Q: The target is a putative gamma-glutamylcyclotransferase from Sphingomonadaceae: MTRALPLFVYGTLHPRAGTQMGDWLAARLVRSEQATIPGRLYGIDGGSGWFPALLPASGDEIVRGTSCTLRLEAGDLALLDRYEGAEYRREAAAVQIASRGEVCAQVYLWRAPLPPGAPLIPGGDFLDWLRTGRRKAFSAL

The starting minibinder is: MVSLKDLLEQMEKMKEKVEEAKKNGVELSLETRKIIRRTLVNFDIFLENNPDEDIFDPDNKEFKEVMKYINKFKKIDFEIEQ

The predicted pose of the binder on its target:
Amino acid sequence: MTRALPLFVYGTLHPRAGTQMGDWLAARLVRSEQATIPGRLYGIDGGSGWFPALLPASGDEIVRGTSCTLRLEAGDLALLDRYEGAEYRREAAAVQIASRGEVCAQVYLWRAPLPPGAPLIPGGDFLDWLRTGRRKAFSAL
Amino acid sequence: MVSLKDLLEQMEKMKEKVEEAKKNGVELSLETRKIIRRTLVNFDIFLENNPDEDIFDPDNKEFKEVMKYINKFKKIDFEIEQ
């Protein structure tokens, strides 16, 4: 029996990313909805491209992303955790979806030290930040 | 579709980065560590998508080479997690 689980994504981990992991997510995708979460977003320079760090924030700052409801089997969450790595922790959090209000979703929060000088992403929209600054996304495969 | 050739090319690039870091006595960069981890996950996904035993033929040169890298990278990933 698979379990439907919302995962809030806000960076390159996305069912439409065009990567093998993106295709893996898309094969399991039940529903995707635009969403927001309270927090601050920083850019991490991976050398060949950027990836985002989401941190909790006090105040009114929000991060824009996608709530992806996934049908997951045993071991799938562990595979996702390995993909994101030890710098992130997956935690339950409240996200806002315009048509449905507040829902509980899993989210990867940055829990390692933030690299010195990591830029704040104003407006909390990683993909827009890449586009407007002509920055490349971090990519492995 | 990620192929064994795609995986092997990525692994060869990462092997070079690992060897250079060792030669220079420095720790692996965040980029290299992240790519190594993601390559291991992508290999697991590749196996999931290709259950056919033909790719596991002991005479498959690409698979033998990939497995040598996988074993090396698993050791590196374990040490990073320490």

A: All structures and effects described here are computed predictions of the interface, not measurements.

Q: Does the binder mutant E31N with I45V weaken or strengthen association with the target?

A: It is predicted to weaken it, so the starting design remains the template. In binder helix 2, Glu31 hydrogen-bonds to target Ser48, and Ile45 rests against target Gln20, Met21, Trp24 and Leu79. The mutant cannot be placed reliably, and neither substitution can be blamed alone.

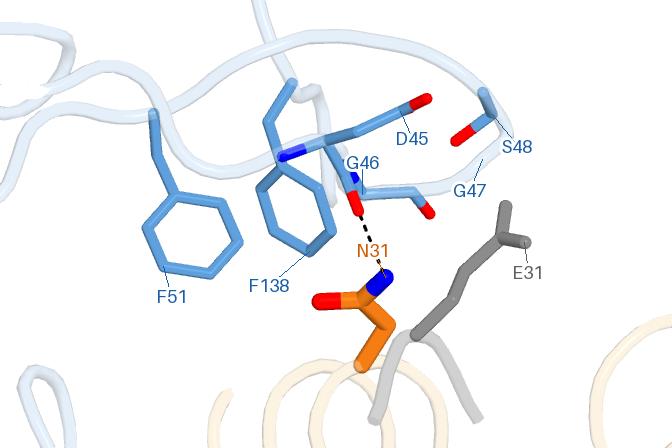
E31N near target Gly46, Gly47 and Ser48, with the old side chain gray, the new one orange and target residues blue. In every panel, a dashed line is a polar contact in that particular model; the discussion ignores those that don't recur across predictions.

Q: What does F46L do to complex formation?

A: It is predicted to favour it, and this mutant becomes the template. Either helix 2 side chain only grazes target Gln20, so the benefit may be indirect: binder Arg33 gains a salt bridge to target Glu87, and binder Arg38 moves its hydrogen bond from the backbone of target Tyr83 to its side chain.

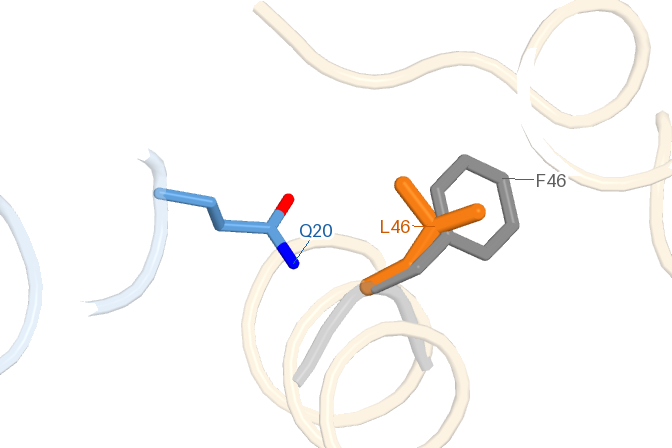
F46L beside target Gln20.

Q: If L7I were the only difference from the template, would binding remain the same?

A: Yes, predicted binding is about the same, and Leu7 stays. Both isomers, in helix 1, scarcely reach target Leu141.

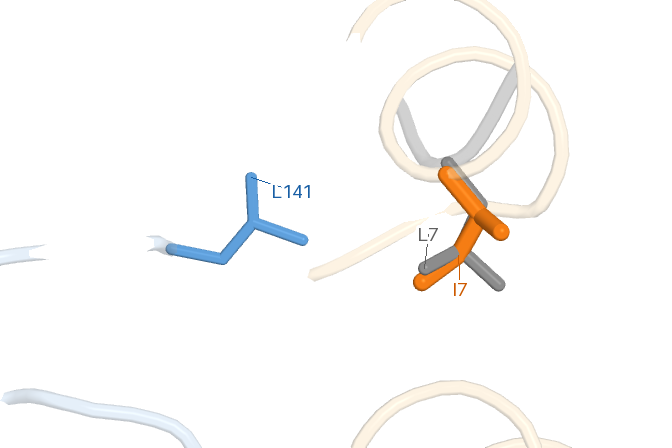
L7I beside target Leu141.

Q: Should R38K be avoided?

A: Not necessarily; it is predicted to be neutral, though the template keeps Arg38. Lysine preserves this helix 2 site's positive charge and its packing against target Tyr83 and Phe138, and hydrogen-bonds to the Tyr83 backbone, which may explain the tolerance.

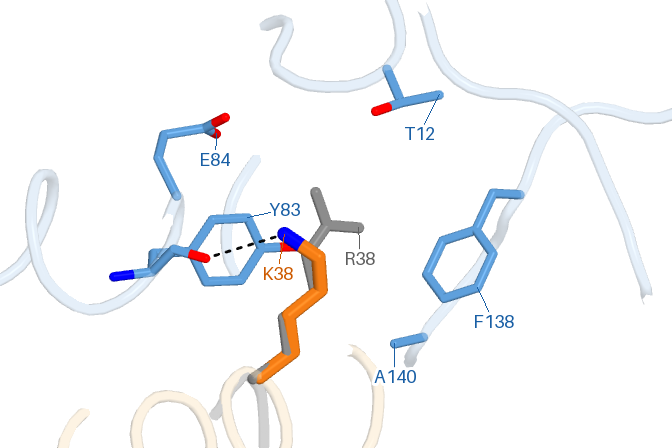
R38K among target Tyr83, Phe138 and Ala140.

Q: Does E31D with E48M weaken or strengthen association?

A: It weakens predicted association and is dropped. The shorter Asp31 still bonds to the side chain of target Ser48 but no longer to its backbone. Met48, also in helix 2, forfeits a salt bridge to target Arg28 and only brushes target Trp24 and Leu79. Either loss could matter.

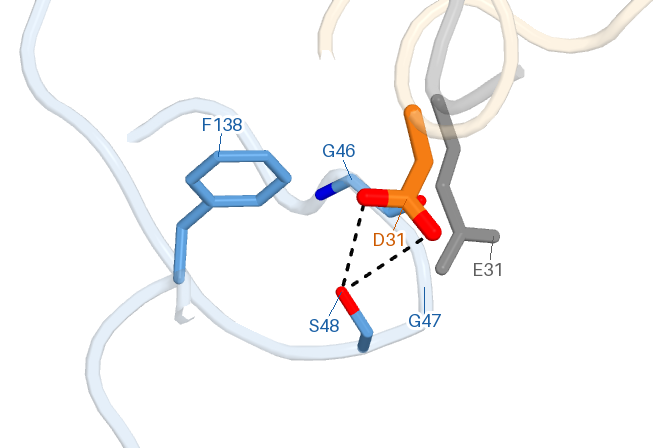
E31D near target Gly46, Ser48 and Phe138.

Q: How do R38M and I45V together affect complex formation?

A: It is predicted to be disfavoured, so the template stands. No dependable bound structure emerges. Methionine cannot replace arginine's hydrogen bond to target Tyr83, and valine offers less surface to the target patch around Trp24. I45V has now appeared in two losing pairs, which is suggestive but does not isolate it.

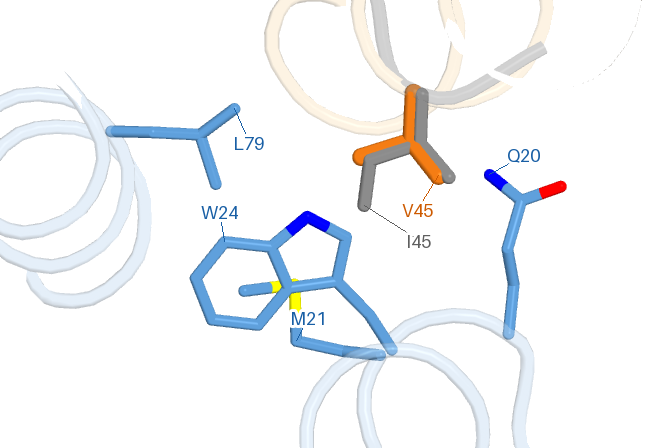
I45V among target Gln20, Met21, Trp24 and Leu79.

Q: With only D6Q and F78E changed, would binding remain the same?

A: No, it is expected to increase, and both enter the template. In helix 1, Gln6 lies against target Leu141 just as aspartate does, while position 78 in helix 3 has no lasting target contact either way. The contacts do not explain the gain.

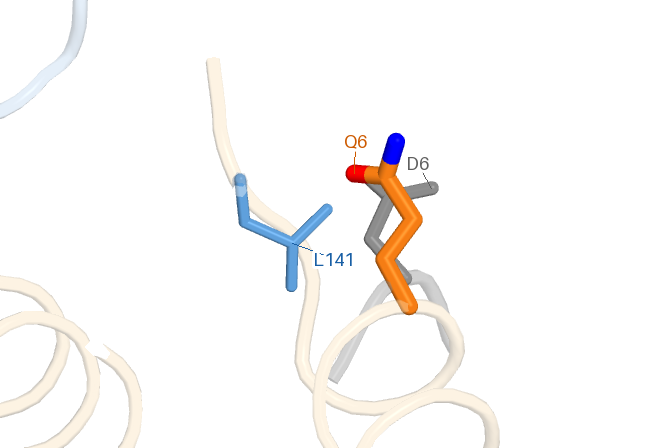
D6Q beside target Leu141.

Q: Should R38D be avoided?

A: Yes, predicted binding drops sharply, so Arg38 stays. Aspartate touches target Ala140 instead of Tyr83 and Phe138, and binder Glu31 and Asn42 lose hydrogen bonds to target Ser48 and Leu141, respectively. A short, negative side chain probably suits this aromatic surface poorly.

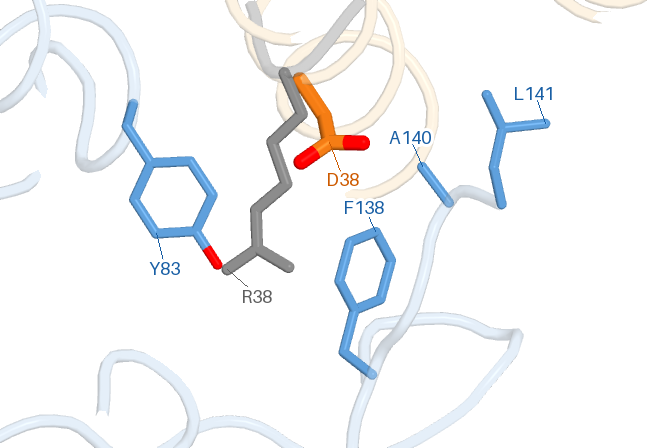
R38D among target Tyr83, Phe138, Ala140 and Leu141.

Q: Does R38Q weaken or strengthen association?

A: It does neither in the predictions, and the template is unchanged. Glutamine trades target Phe138 for Ala140 but still reaches Tyr83. Taken with lysine and aspartate, this suggests that reaching Tyr83 matters more than carrying a positive charge.

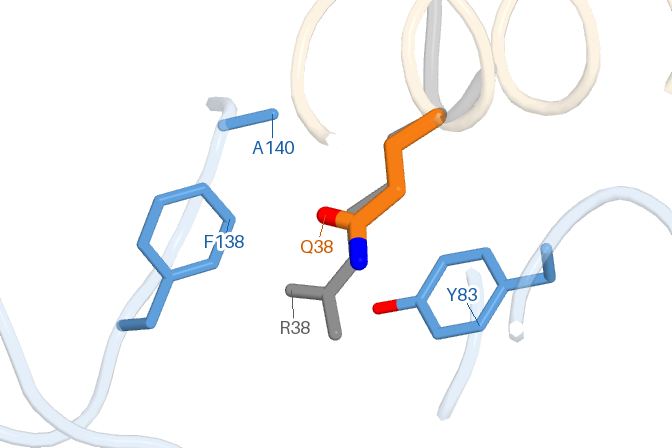
R38Q among target Tyr83, Phe138 and Ala140.

Q: What is the outcome of V2A for complex formation?

A: It is predicted to be disfavoured, so Val2 is kept. From the binder's opening loop, valine packs against target Gln20 and Leu141, whereas alanine offers only a backbone hydrogen bond to Gln20. The lost packing may be responsible, though binder Arg33 also loses its salt bridge and Asn42 a hydrogen bond to target Gln20.

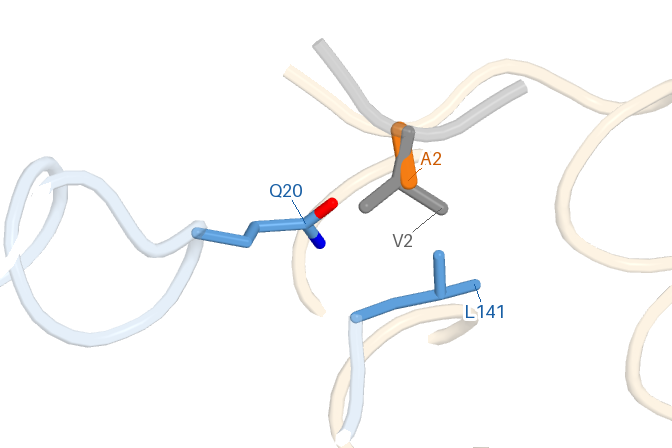
V2A near target Gln20 and Leu141.

Q: If V41W were the only change, would binding remain the same?

A: No, it is predicted to fall steeply, and the mutant is discarded. Val41, in helix 2, nestles among target Leu79, Arg82 and Tyr83. Tryptophan is probably too bulky there, although there is no trustworthy placement of the mutant to confirm it.

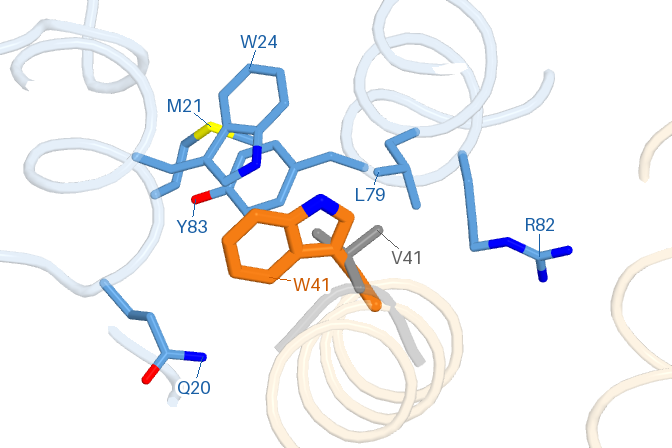
V41W among target Trp24, Leu79, Arg82 and Tyr83.

Q: Should V41P be avoided?

A: Yes, modelled binding drops, and Val41 stays. Proline touches the same target residues, but binder Leu30 and Arg33 lose their contacts with target Glu87. Lacking a backbone amide hydrogen, proline may distort the helix that carries them.

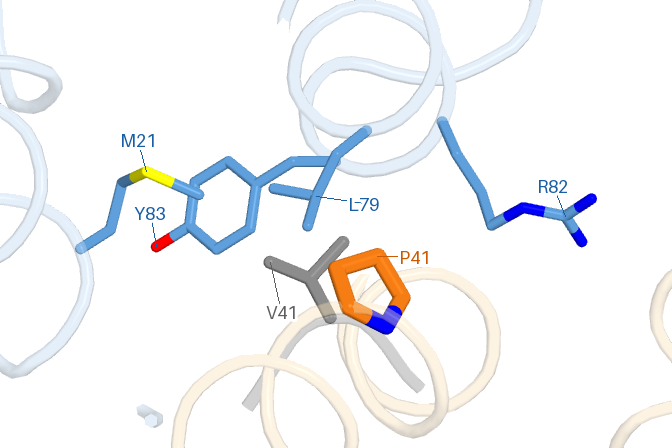
V41P among target Leu79, Arg82 and Tyr83.

Q: Does V41G with I45F weaken or strengthen association?

A: It greatly weakens predicted association, and neither is kept. The bound arrangement is uncertain. Glycine removes a packing side chain and can loosen a helix, while phenylalanine may crowd target Met21 and Trp24, but their effects cannot be separated.

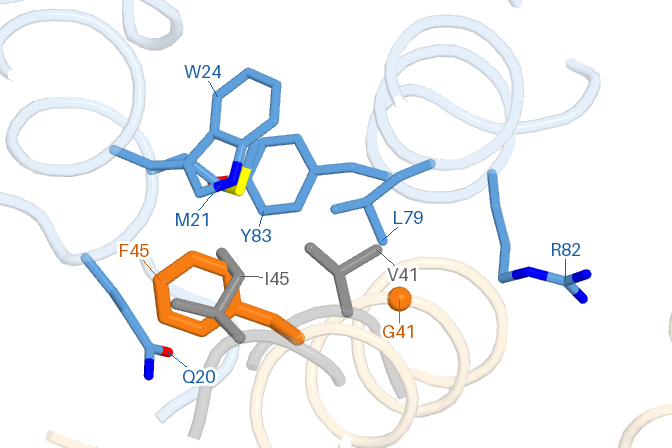
V41G and I45F among target Met21, Trp24, Leu79 and Tyr83.

Q: What do K74E and E81D do to complex formation?

A: They are predicted to favour it, and both join the template. In helix 3, Lys74 has no stable target contact, whereas Glu74 forms a salt bridge with target Arg82. Asp81 retains little of glutamate's contact with target Ala86. The new charge pair is a plausible contributor, but neither substitution is assessed alone.

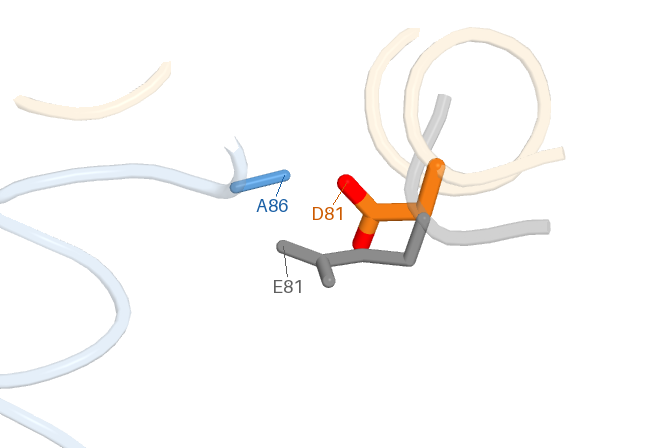
E81D beside target Ala86.

Q: With N42L as the sole difference, would binding remain the same?

A: No, it is expected to decrease, so Asn42 remains in helix 2. Leucine still touches target Gln20 and Leu141 but loses the hydrogen bonds to Gln20, which apparently prefers a polar partner here.

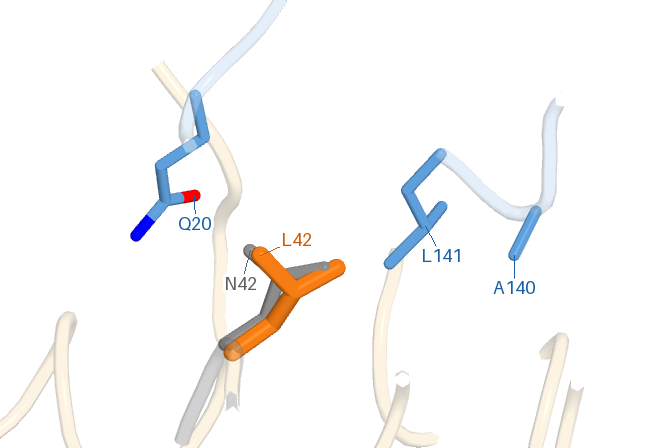
N42L near target Gln20, Ala140 and Leu141.

Q: Should V2I be avoided?

A: Not necessarily; its computed effect is neutral, and Val2 stays. Isoleucine keeps the packing against target Gln20 and Leu141 that alanine loses, suggesting that either branched side chain suffices.

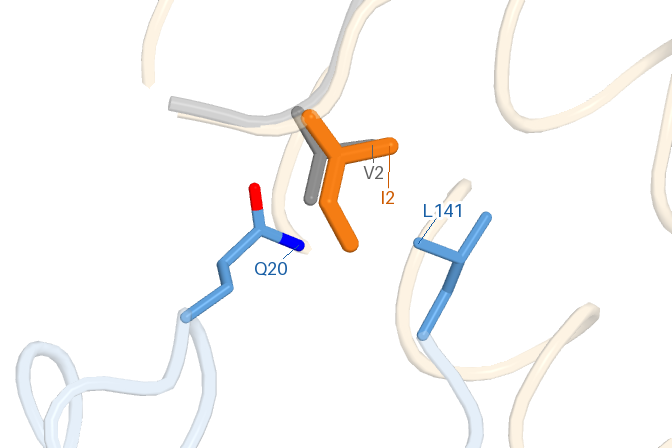
V2I near target Gln20 and Leu141.

Q: Does R37Y weaken or strengthen association?

A: It is predicted to strengthen it and is adopted. In helix 2, Arg37 touches target Gly85 and forms a salt bridge with Glu87. Tyrosine gives up that bridge but lies against both residues, hydrogen-bonding to Glu87 and the backbone of target Ala86. Its ring and hydroxyl seem to fit this loop better. Binder Leu30 also gains contact with target Trp110, and binder Lys34 a salt bridge with target Glu84, while binder Glu31 lets go of target Ser48 and Phe138.

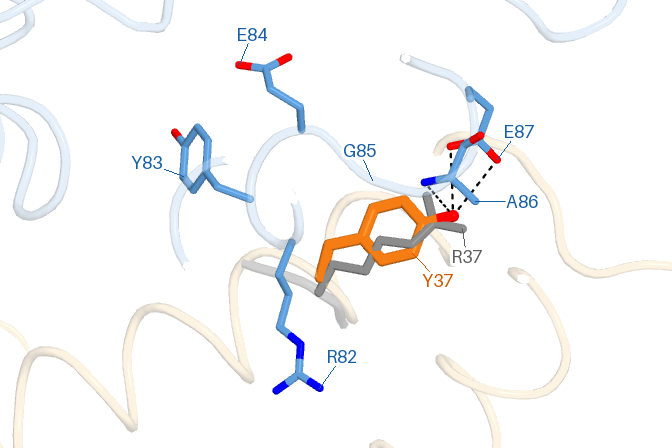
R37Y beside target Glu84, Gly85, Ala86 and Glu87.

Q: Which design is best overall?

A: The one carrying D6Q, R37Y, F46L, K74E, F78E and E81D, which is predicted to bind far better than the start: MVSLKQLLEQMEKMKEKVEEAKKNGVELSLETRKIIYRTLVNFDILLENNPDEDIFDPDNKEFKEVMKYINKFEKIDEEIDQ

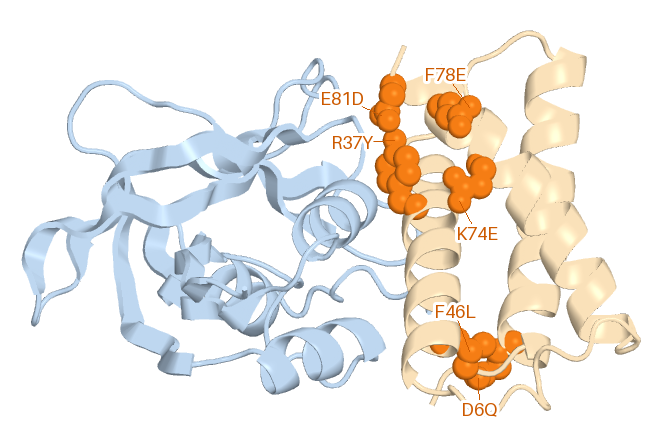
The final complex, with the target pale blue, the binder pale orange and side chains that differ from the start as orange spheres.

Q: What does this target want from a binder?

A: The predictions favour an interface carried by binder helix 2. Compact Val41 and aliphatic Ile45 cover the target's helical patch around Trp24, Leu79 and Tyr83. Position 38 suits a long polar side chain that reaches target Tyr83, such as arginine, lysine or glutamine. Tyr37 fits the target loop from Gly85 to Glu87, while polar Asn42 and a branched hydrophobic residue at position 2 engage target Gln20.

Around these, the best design pairs charges: binder Arg33 with target Glu87, Lys34 with target Glu84, Glu48 with target Arg28, and Glu74 and Asp77 with target Arg82.

The predictions disfavour aspartate at binder position 38, tryptophan or proline at 41, leucine at 42 and alanine at 2. Substitutions at 31, 45 and 48 also fare poorly, but they appear only in pairs, so their individual roles are less certain.